# Fitting a minibinder to the helices and strand of TorD

How does a small protein cover greasy side chains when charged ones lie all around them? The site on the molecular chaperone TorD from Candidatus Desantisbacteria poses that problem, with hydrophobic patches among lysines and glutamates, plus a strand whose backbone offers hydrogen bonds.

Target sequence: MCQVKNTDKIEDIKNISAIYKLLSRAFIREVDAQFLRQLRTADFYESLKSAGVDFGDEFLKQNEDSLLEDLAVEYARLFIVPGGGVSPYESVYLEQRVYGEAAGQVKEFYHQCGLTVVSESMMPDHIGLELELMGHLKCNEAEAIKNDNLGNSKWVDLFQQFTTDERNKWMTQFFTDVEKVAEHAFYKGMAMLGKGMTERDDNNSTI

Starting 70-residue minibinder: VVNIDAFMRLMSGSSLMRVLGVVDDDDDDDEDDDDVFRKFYDRLLNGDDDDDDGFSFYLKFDEKQFDRNQ

A model of the two together, with the target as the first chain:
Amino acid sequence: MCQVKNTDKIEDIKNISAIYKLLSRAFIREVDAQFLRQLRTADFYESLKSAGVDFGDEFLKQNEDSLLEDLAVEYARLFIVPGGGVSPYESVYLEQRVYGEAAGQVKEFYHQCGLTVVSESMMPDHIGLELELMGHLKCNEAEAIKNDNLGNSKWVDLFQQFTTDERNKWMTQFFTDVEKVAEHAFYKGMAMLGKGMTERDDNNSTI
Amino acid sequence: VVNIDAFMRLMSGSSLMRVLGVVDDDDDDDEDDDDVFRKFYDRLLNGDDDDDDGFSFYLKFDEKQFDRNQ
Repeated sequence: MCQVKNTDKIEDIKNISAIYKLLSRAFIREVDAQFLRQLRTADFYESLKSAGVDFGDEFLKQNEDSLLEDLAVEYARLFIVPGGGVSPYESVYLEQRVYGEAAGQVKEFYHQCGLTVVSESMMPDHIGLELELMGHLKCNEAEAIKNDNLGNSKWVDLFQQFTTDERNKWMTQFFTDVEKVAEHAFYKGMAMLGKGMTERDDNNSTI
Repeated sequence: VVNIDAFMRLMSGSSLMRVLGVVDDDDDDDEDDDDVFRKFYDRLLNGDDDDDDGFSFYLKFDEKQFDRNQ
């Protein structure tokens, strides 16, 4: 069995949670000034580049307002404008229509986890919301272990229930499609990171 | 292929949480990893009061749903 201490295990789970939340933020809405300033910090930029995701030198050098505009235009082209982009909805991937069965099932799963979507106009099966849930579950797992609760926690069980093979397949395909279609290095890079997470073979699991 | 394990080794948990906007950039010199994670967890539990100018969560905790599911 693994010799990793609980402190190292908790740190890994916290990092996994944060990566899911980062991916959620990247795809749930356009980049704003506050998020961009964080993305342009040296630690984040260099660490991601060392891991194989390079936003390019212009990401650090370009005027902030100009870069924000480029990113907003790309977000709209990728996810908002009909006919040319990538759908961010599970029901579109699984059922070829919005508001399919997947949307209702995901909404019910949020309720089972004690969560609800803050806006009724948001479709529950948006990739960003599903990633946020995965981040929440990992965050709660880490907190449970910190409180010396070393057995199976309900958060591990809920995460496993949510991350079915079919959900993992649609997420992997979504990130693959974004990587292929995106023209801005930021969105290509976030898609590469997301695909890395869904194909991460730490068990060789799908998580 | 992105090396997630390398990324995690290069980024401390607190550094990654700072990218998410959980911690103000002005305050990052004093907080340890546990304090940063605690703020992240508290935002999860407290939900919608803190959602506008920082990193917003779009799923909020609902005490009535959570109690029924325990």

Every structure, gain, loss and tie described here is a computational estimate, not a measurement. Each round mutates the best design so far, the incumbent, and is compared with it.

## The outer helices and the central loop

Round 1 tries F57S+F66W, and predicted binding is about unchanged. The binder's loop residue F57 rests against target K21 and E132, whereas serine only grazes V118 and E132. In binder helix 5, the ring at 66 moves from target G114 and K154 to W155. The effects could be small or could cancel. The starting design stays.

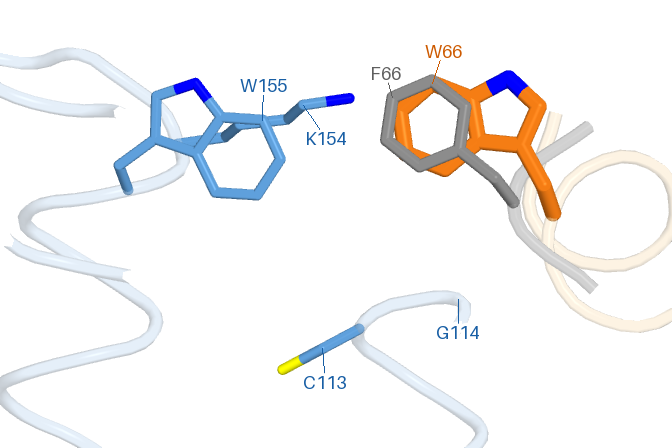
F66W near target C113, G114, K154 and W155, with the old side chain gray, the new one orange and target residues blue. Only one of the repeated predictions is pictured each time, with dashes for its possible hydrogen bonds; the discussion ignores those that don't recur across predictions.

Round 2, F7R+F61L, is predicted to diminish binding. F7, in binder helix 1, nestles among target I19, F44, S47, L48 and A51, while the strand residue F61 only brushes G114 and L115. The variant cannot be placed reliably. Putting a charge in a largely hydrophobic pocket is a plausible cause, but F61L could contribute.

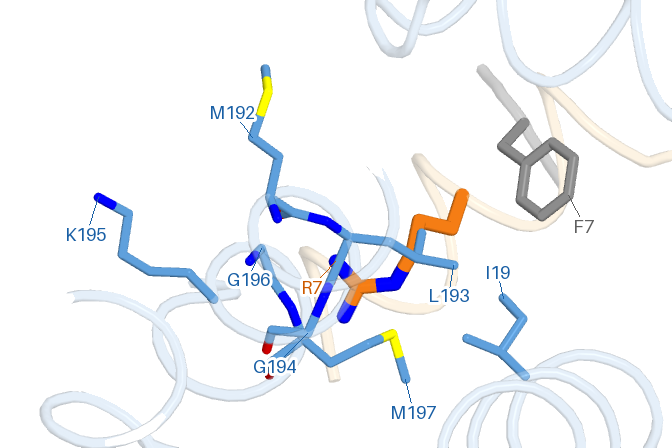
F7R laid onto the earlier pose, near target I19, M192, L193 and M197.

I4W+N69Q gives a predicted loss in round 3. The binder's I4 lies against target G196, M197 and R200, and its N69, in helix 5, hydrogen-bonds to the backbone of H111 and Q112. Tryptophan may be too bulky, or glutamine too long for those bonds. With no trustworthy pose, both remain guesses.

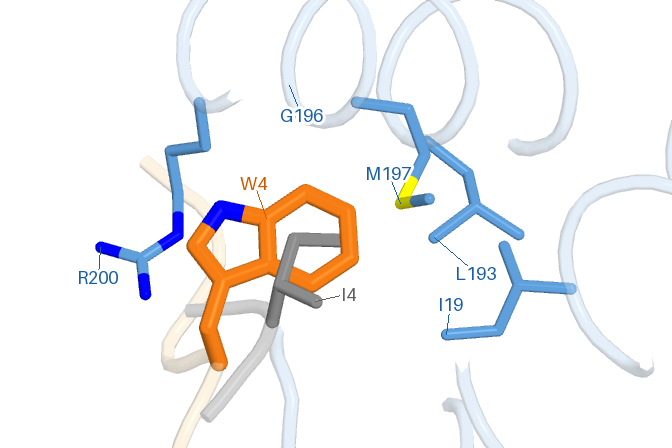
I4W beside target I19, L193, G196, M197 and R200.

## Helix 2 and the C-terminal half

Round 4 makes L16Y, which is predicted to diminish binding. L16, in binder helix 2, sits against target A18 and F44. The variant's position is uncertain, but a rigid ring tipped with a hydroxyl probably fits this nonpolar spot less well than leucine.

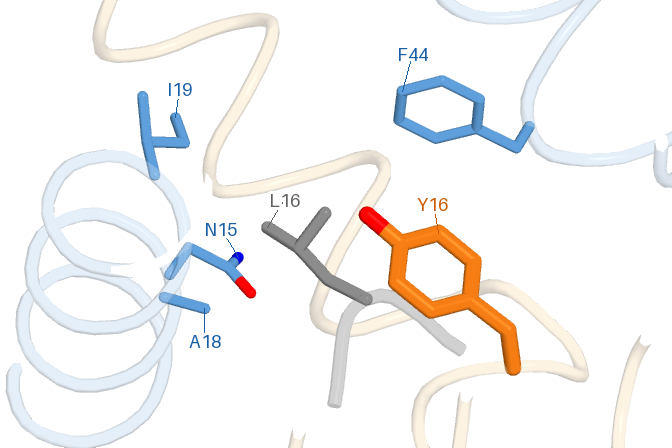
L16Y laid onto the earlier pose, with target N15, A18, I19 and F44.

In round 5, G54D+F66W brings a predicted gain and becomes the incumbent. The binder's loop residue G54 skims target R29 and Q34, and aspartate finds no lasting partner. W66 keeps phenylalanine's contacts with target G114 and K154 and adds C113 and W155. The broader ring is a tempting explanation, but it also appears in round 1's tie, and neither mutation is tested alone.

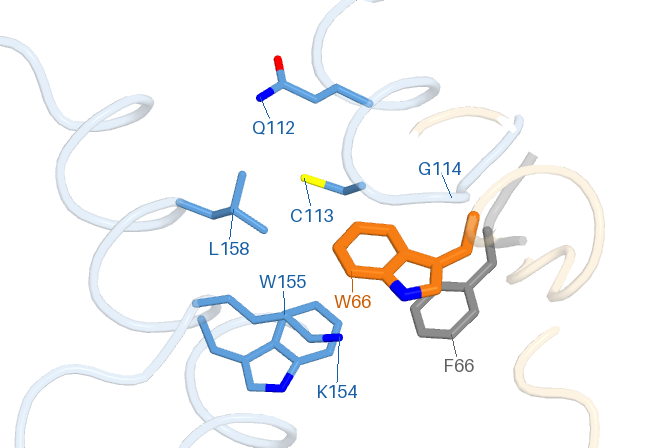
F66W among target Q112, C113, G114, K154, W155 and L158.

For M17E+S56T, round 6 returns a predicted loss. In the incumbent, M17 of binder helix 2 touches target A18, I19, L22 and F44, while glutamate holds no steady contact. Binder loop position 56 merely swaps a glancing touch on E132 for one on R29. Losing methionine's hydrophobic cover seems the likelier cause.

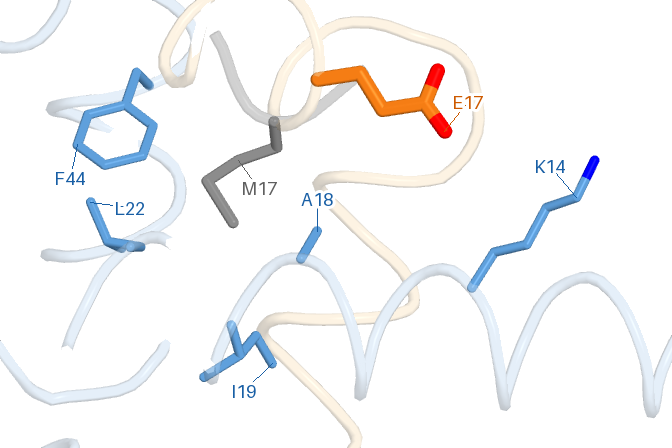
M17E with target K14, A18, I19, L22 and F44.

## Helix 1 and the strand region

Round 7 pairs I4S+F57Q and is predicted to diminish binding. Both mutations make a hydrophobic binder residue polar: I4 against target G196, M197 and R200, and F57 against K21 and E132. No dependable pose emerges. Since F57 is also replaced in round 1's tie, suspicion leans toward I4S.

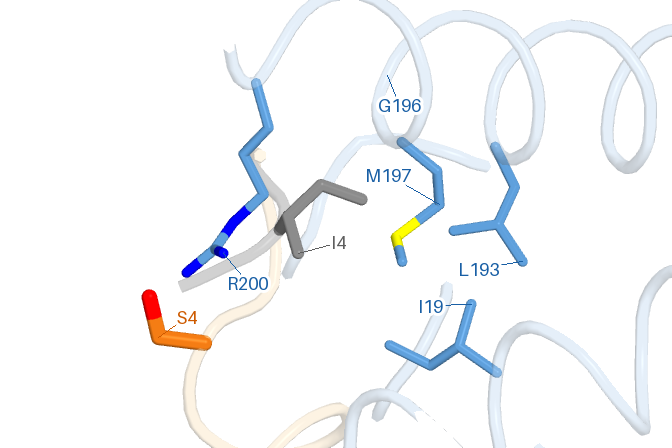
I4S laid onto the earlier pose, near target G196, M197 and R200.

I4F+W66Q follows in round 8, with a large predicted loss. Binder position 4 gets a ring where isoleucine meets target M197, while position 66 loses the ring that spans C113, G114, K154 and W155. The resulting complex is too uncertain to read. Disturbing both ends of the interface may explain the size of the drop.

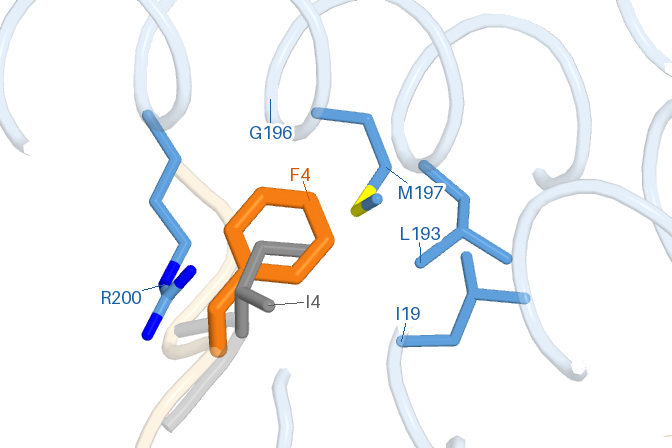
I4F beside target I19, L193, G196, M197 and R200.

Round 9 tests L59Y, and the result is a predicted loss. From the binder's strand, L59 reaches among target Y110, L115, V117, L129 and L133, and its backbone hydrogen-bonds to E132. The variant has no convincing placement, but such an enclosed pocket likely lacks room for tyrosine.

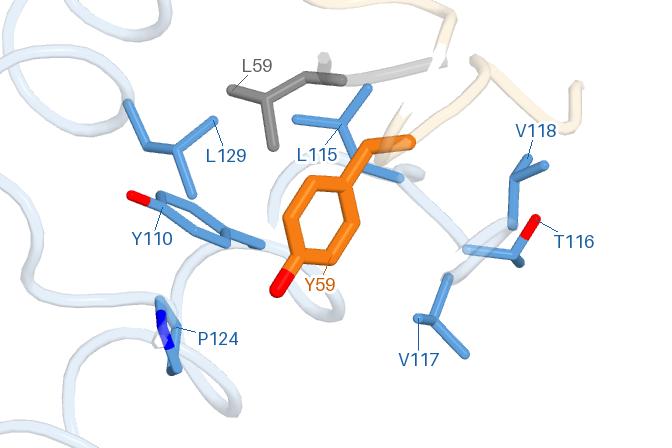
L59Y among target Y110, L115, V117 and L129.

## The N-terminal segment

G13A, in round 10, is predicted to boost binding greatly and becomes the incumbent. G13, in binder helix 2, has only a faint contact with target D43. Alanine instead nestles against K14 and N15 and makes a backbone hydrogen bond to E11. Nearby, binder M11 gains a backbone hydrogen bond to N15, though a few contacts elsewhere fade. Alanine favors helices more than glycine does, so it may steady this segment as well as add surface.

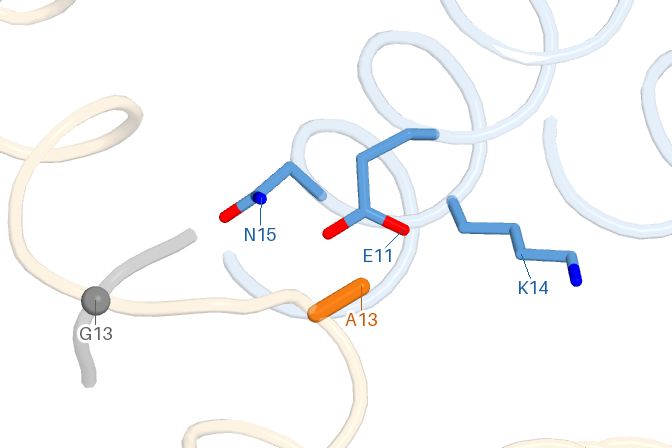
G13A with target E11, K14 and N15, the old binder laid onto the new pose.

Round 11 brings N3I and a large predicted loss. The binder's loop residue N3 makes a backbone hydrogen bond with the backbone of target A51. Isoleucine gives that up and lies against V53 and M192, while binder V2 loses its hold on V53, M192 and L193. The new hydrophobic side chain appears to displace its neighbor and shift the terminus.

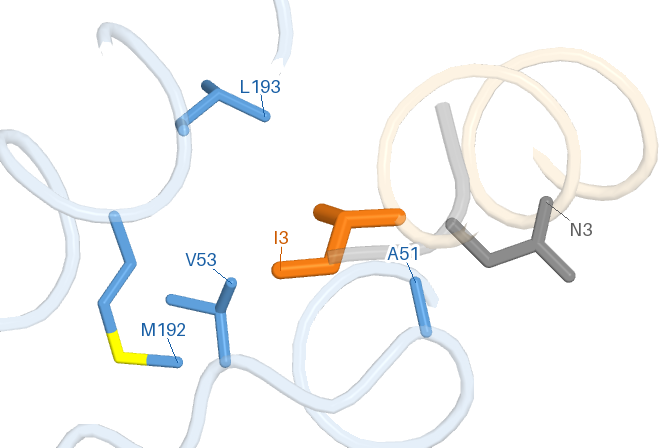
N3I near target A51, V53, M192 and L193.

## The strand and helix 5

Round 12, K60S+Q65L, is predicted to boost binding and takes over as incumbent. On the binder's strand, serine keeps the backbone pairing with target T116 but drops lysine's contact with V118. In helix 5, leucine meets H111 and G114 just as glutamine does. Binder F55 and Y58 gain contact with S119, and L59 with L115. Leucine may be cheaper to bury, or serine may let the strand settle, but their shares cannot be separated.

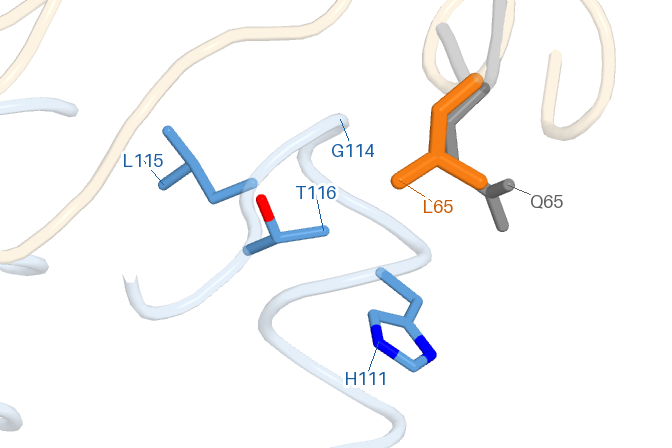
Q65L beside target H111, G114, L115 and T116.

## The loop after helix 1, and helix 4

With M11F+R38K, round 13 leaves predicted binding about level, and the incumbent stays. In the binder's loop, phenylalanine preserves methionine's contacts with target D43, F44 and S47, along with the backbone bond to N15. In helix 4, lysine loses arginine's salt bridge to target E143 but also escapes the like charge of K146, which may offset it.

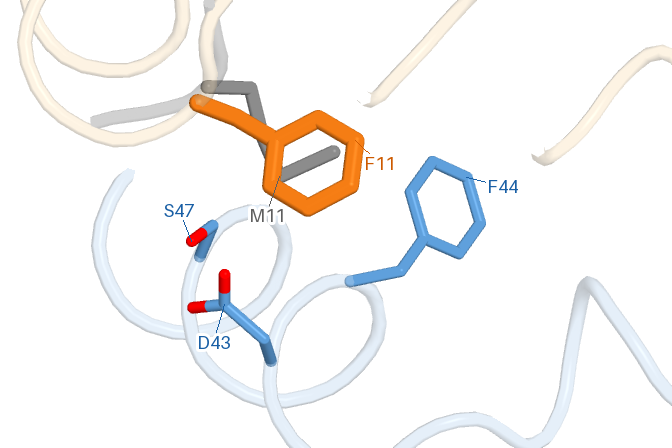
M11F against target D43, F44 and S47.

Round 14's M11A is predicted to diminish binding sharply. Alanine only grazes target N15 and S47, giving up D43, F44 and the backbone bond, and binder M8, M17 and F40 lose contacts too. Read alongside round 13, this suggests that position 11 needs hydrophobic bulk more than methionine specifically.

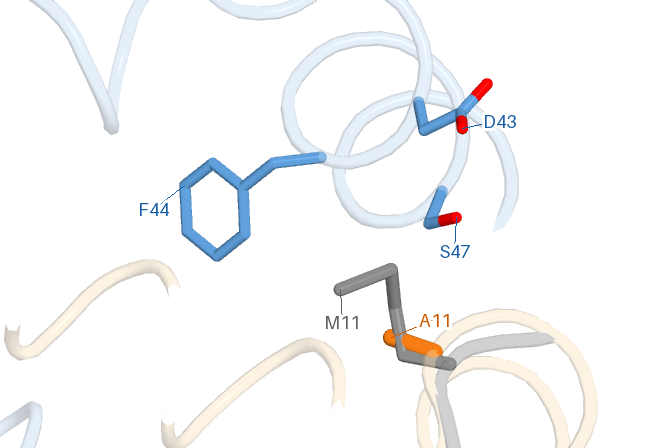
M11A with target D43, F44 and S47.

A large predicted loss follows F40L+F61Y in round 15. F40, in binder helix 4, spans target S17, K21 and C139, and leucine retains only C139. On the strand, F61 now rests against target G114, L115 and H136, whereas tyrosine just brushes the first two. Both sites lose contact, so either could be responsible.

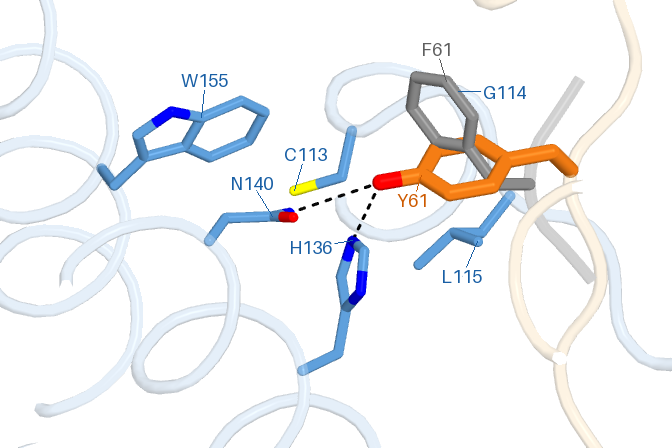
F61Y near target G114, L115, H136, N140 and W155.

Round 16 makes Y41F, with essentially no predicted change. The ring in binder helix 4 still lies against target C139, N140 and E143, but the hydrogen bond to N140 disappears. That bond seems to add little, perhaps because water can serve instead. The incumbent is kept.

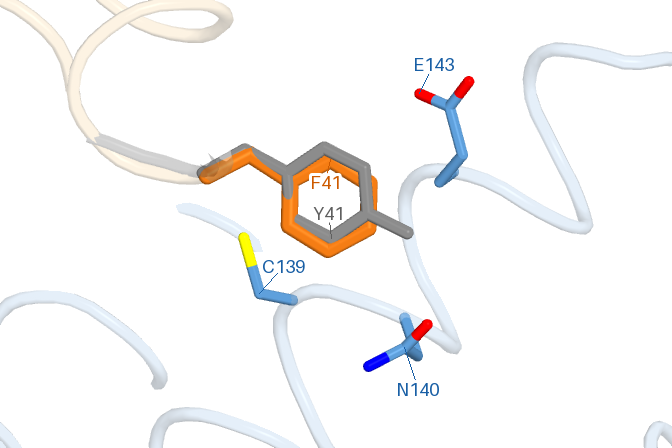
Y41F against target C139, N140 and E143.

## The whole interface

The best design comes from round 12 and carries G13A+G54D+K60S+Q65L+F66W. It has a confidently modelled interface and a large predicted gain over the start.

Final sequence: VVNIDAFMRLMSASSLMRVLGVVDDDDDDDEDDDDVFRKFYDRLLNGDDDDDDDFSFYLSFDEKLWDRNQ

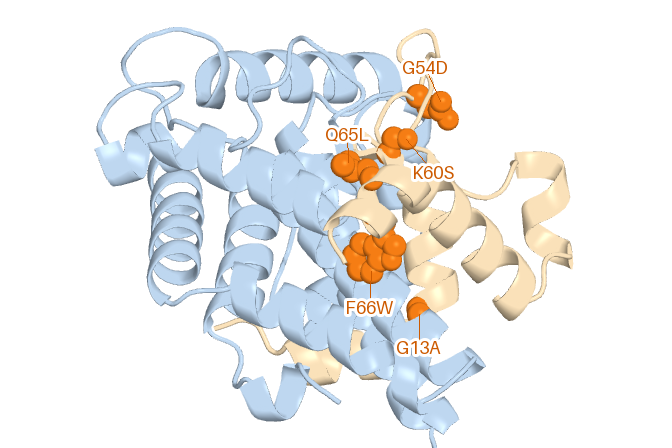
The final complex, with the target pale blue, the binder pale orange and the mutated side chains as orange spheres.

The predictions favor a binder with closely fitted hydrophobic side chains. Single mutations give the clearest guidance: alanine at binder position 13 beside target K14 and N15, a large nonpolar residue at 11 over target F44, and leucine over tyrosine at 16 and 59. They also favor keeping binder N3, whose backbone pairs with target A51, and accept either aromatic ring tried at 41.

Paired mutations more tentatively support keeping binder I4, F7, M17, F40 and F61, and adopting W66 near target W155, along with D54, S60 and L65. The modelled backbone pairing with target G114, T116 and V118 persists from start to finish and looks worth preserving.

What the predictions discourage is charge in the hydrophobic patches, oversized rings where leucine already fits, trimming side chains that cover the target, and adding a hydrophobic residue where it competes with a well-placed neighbor.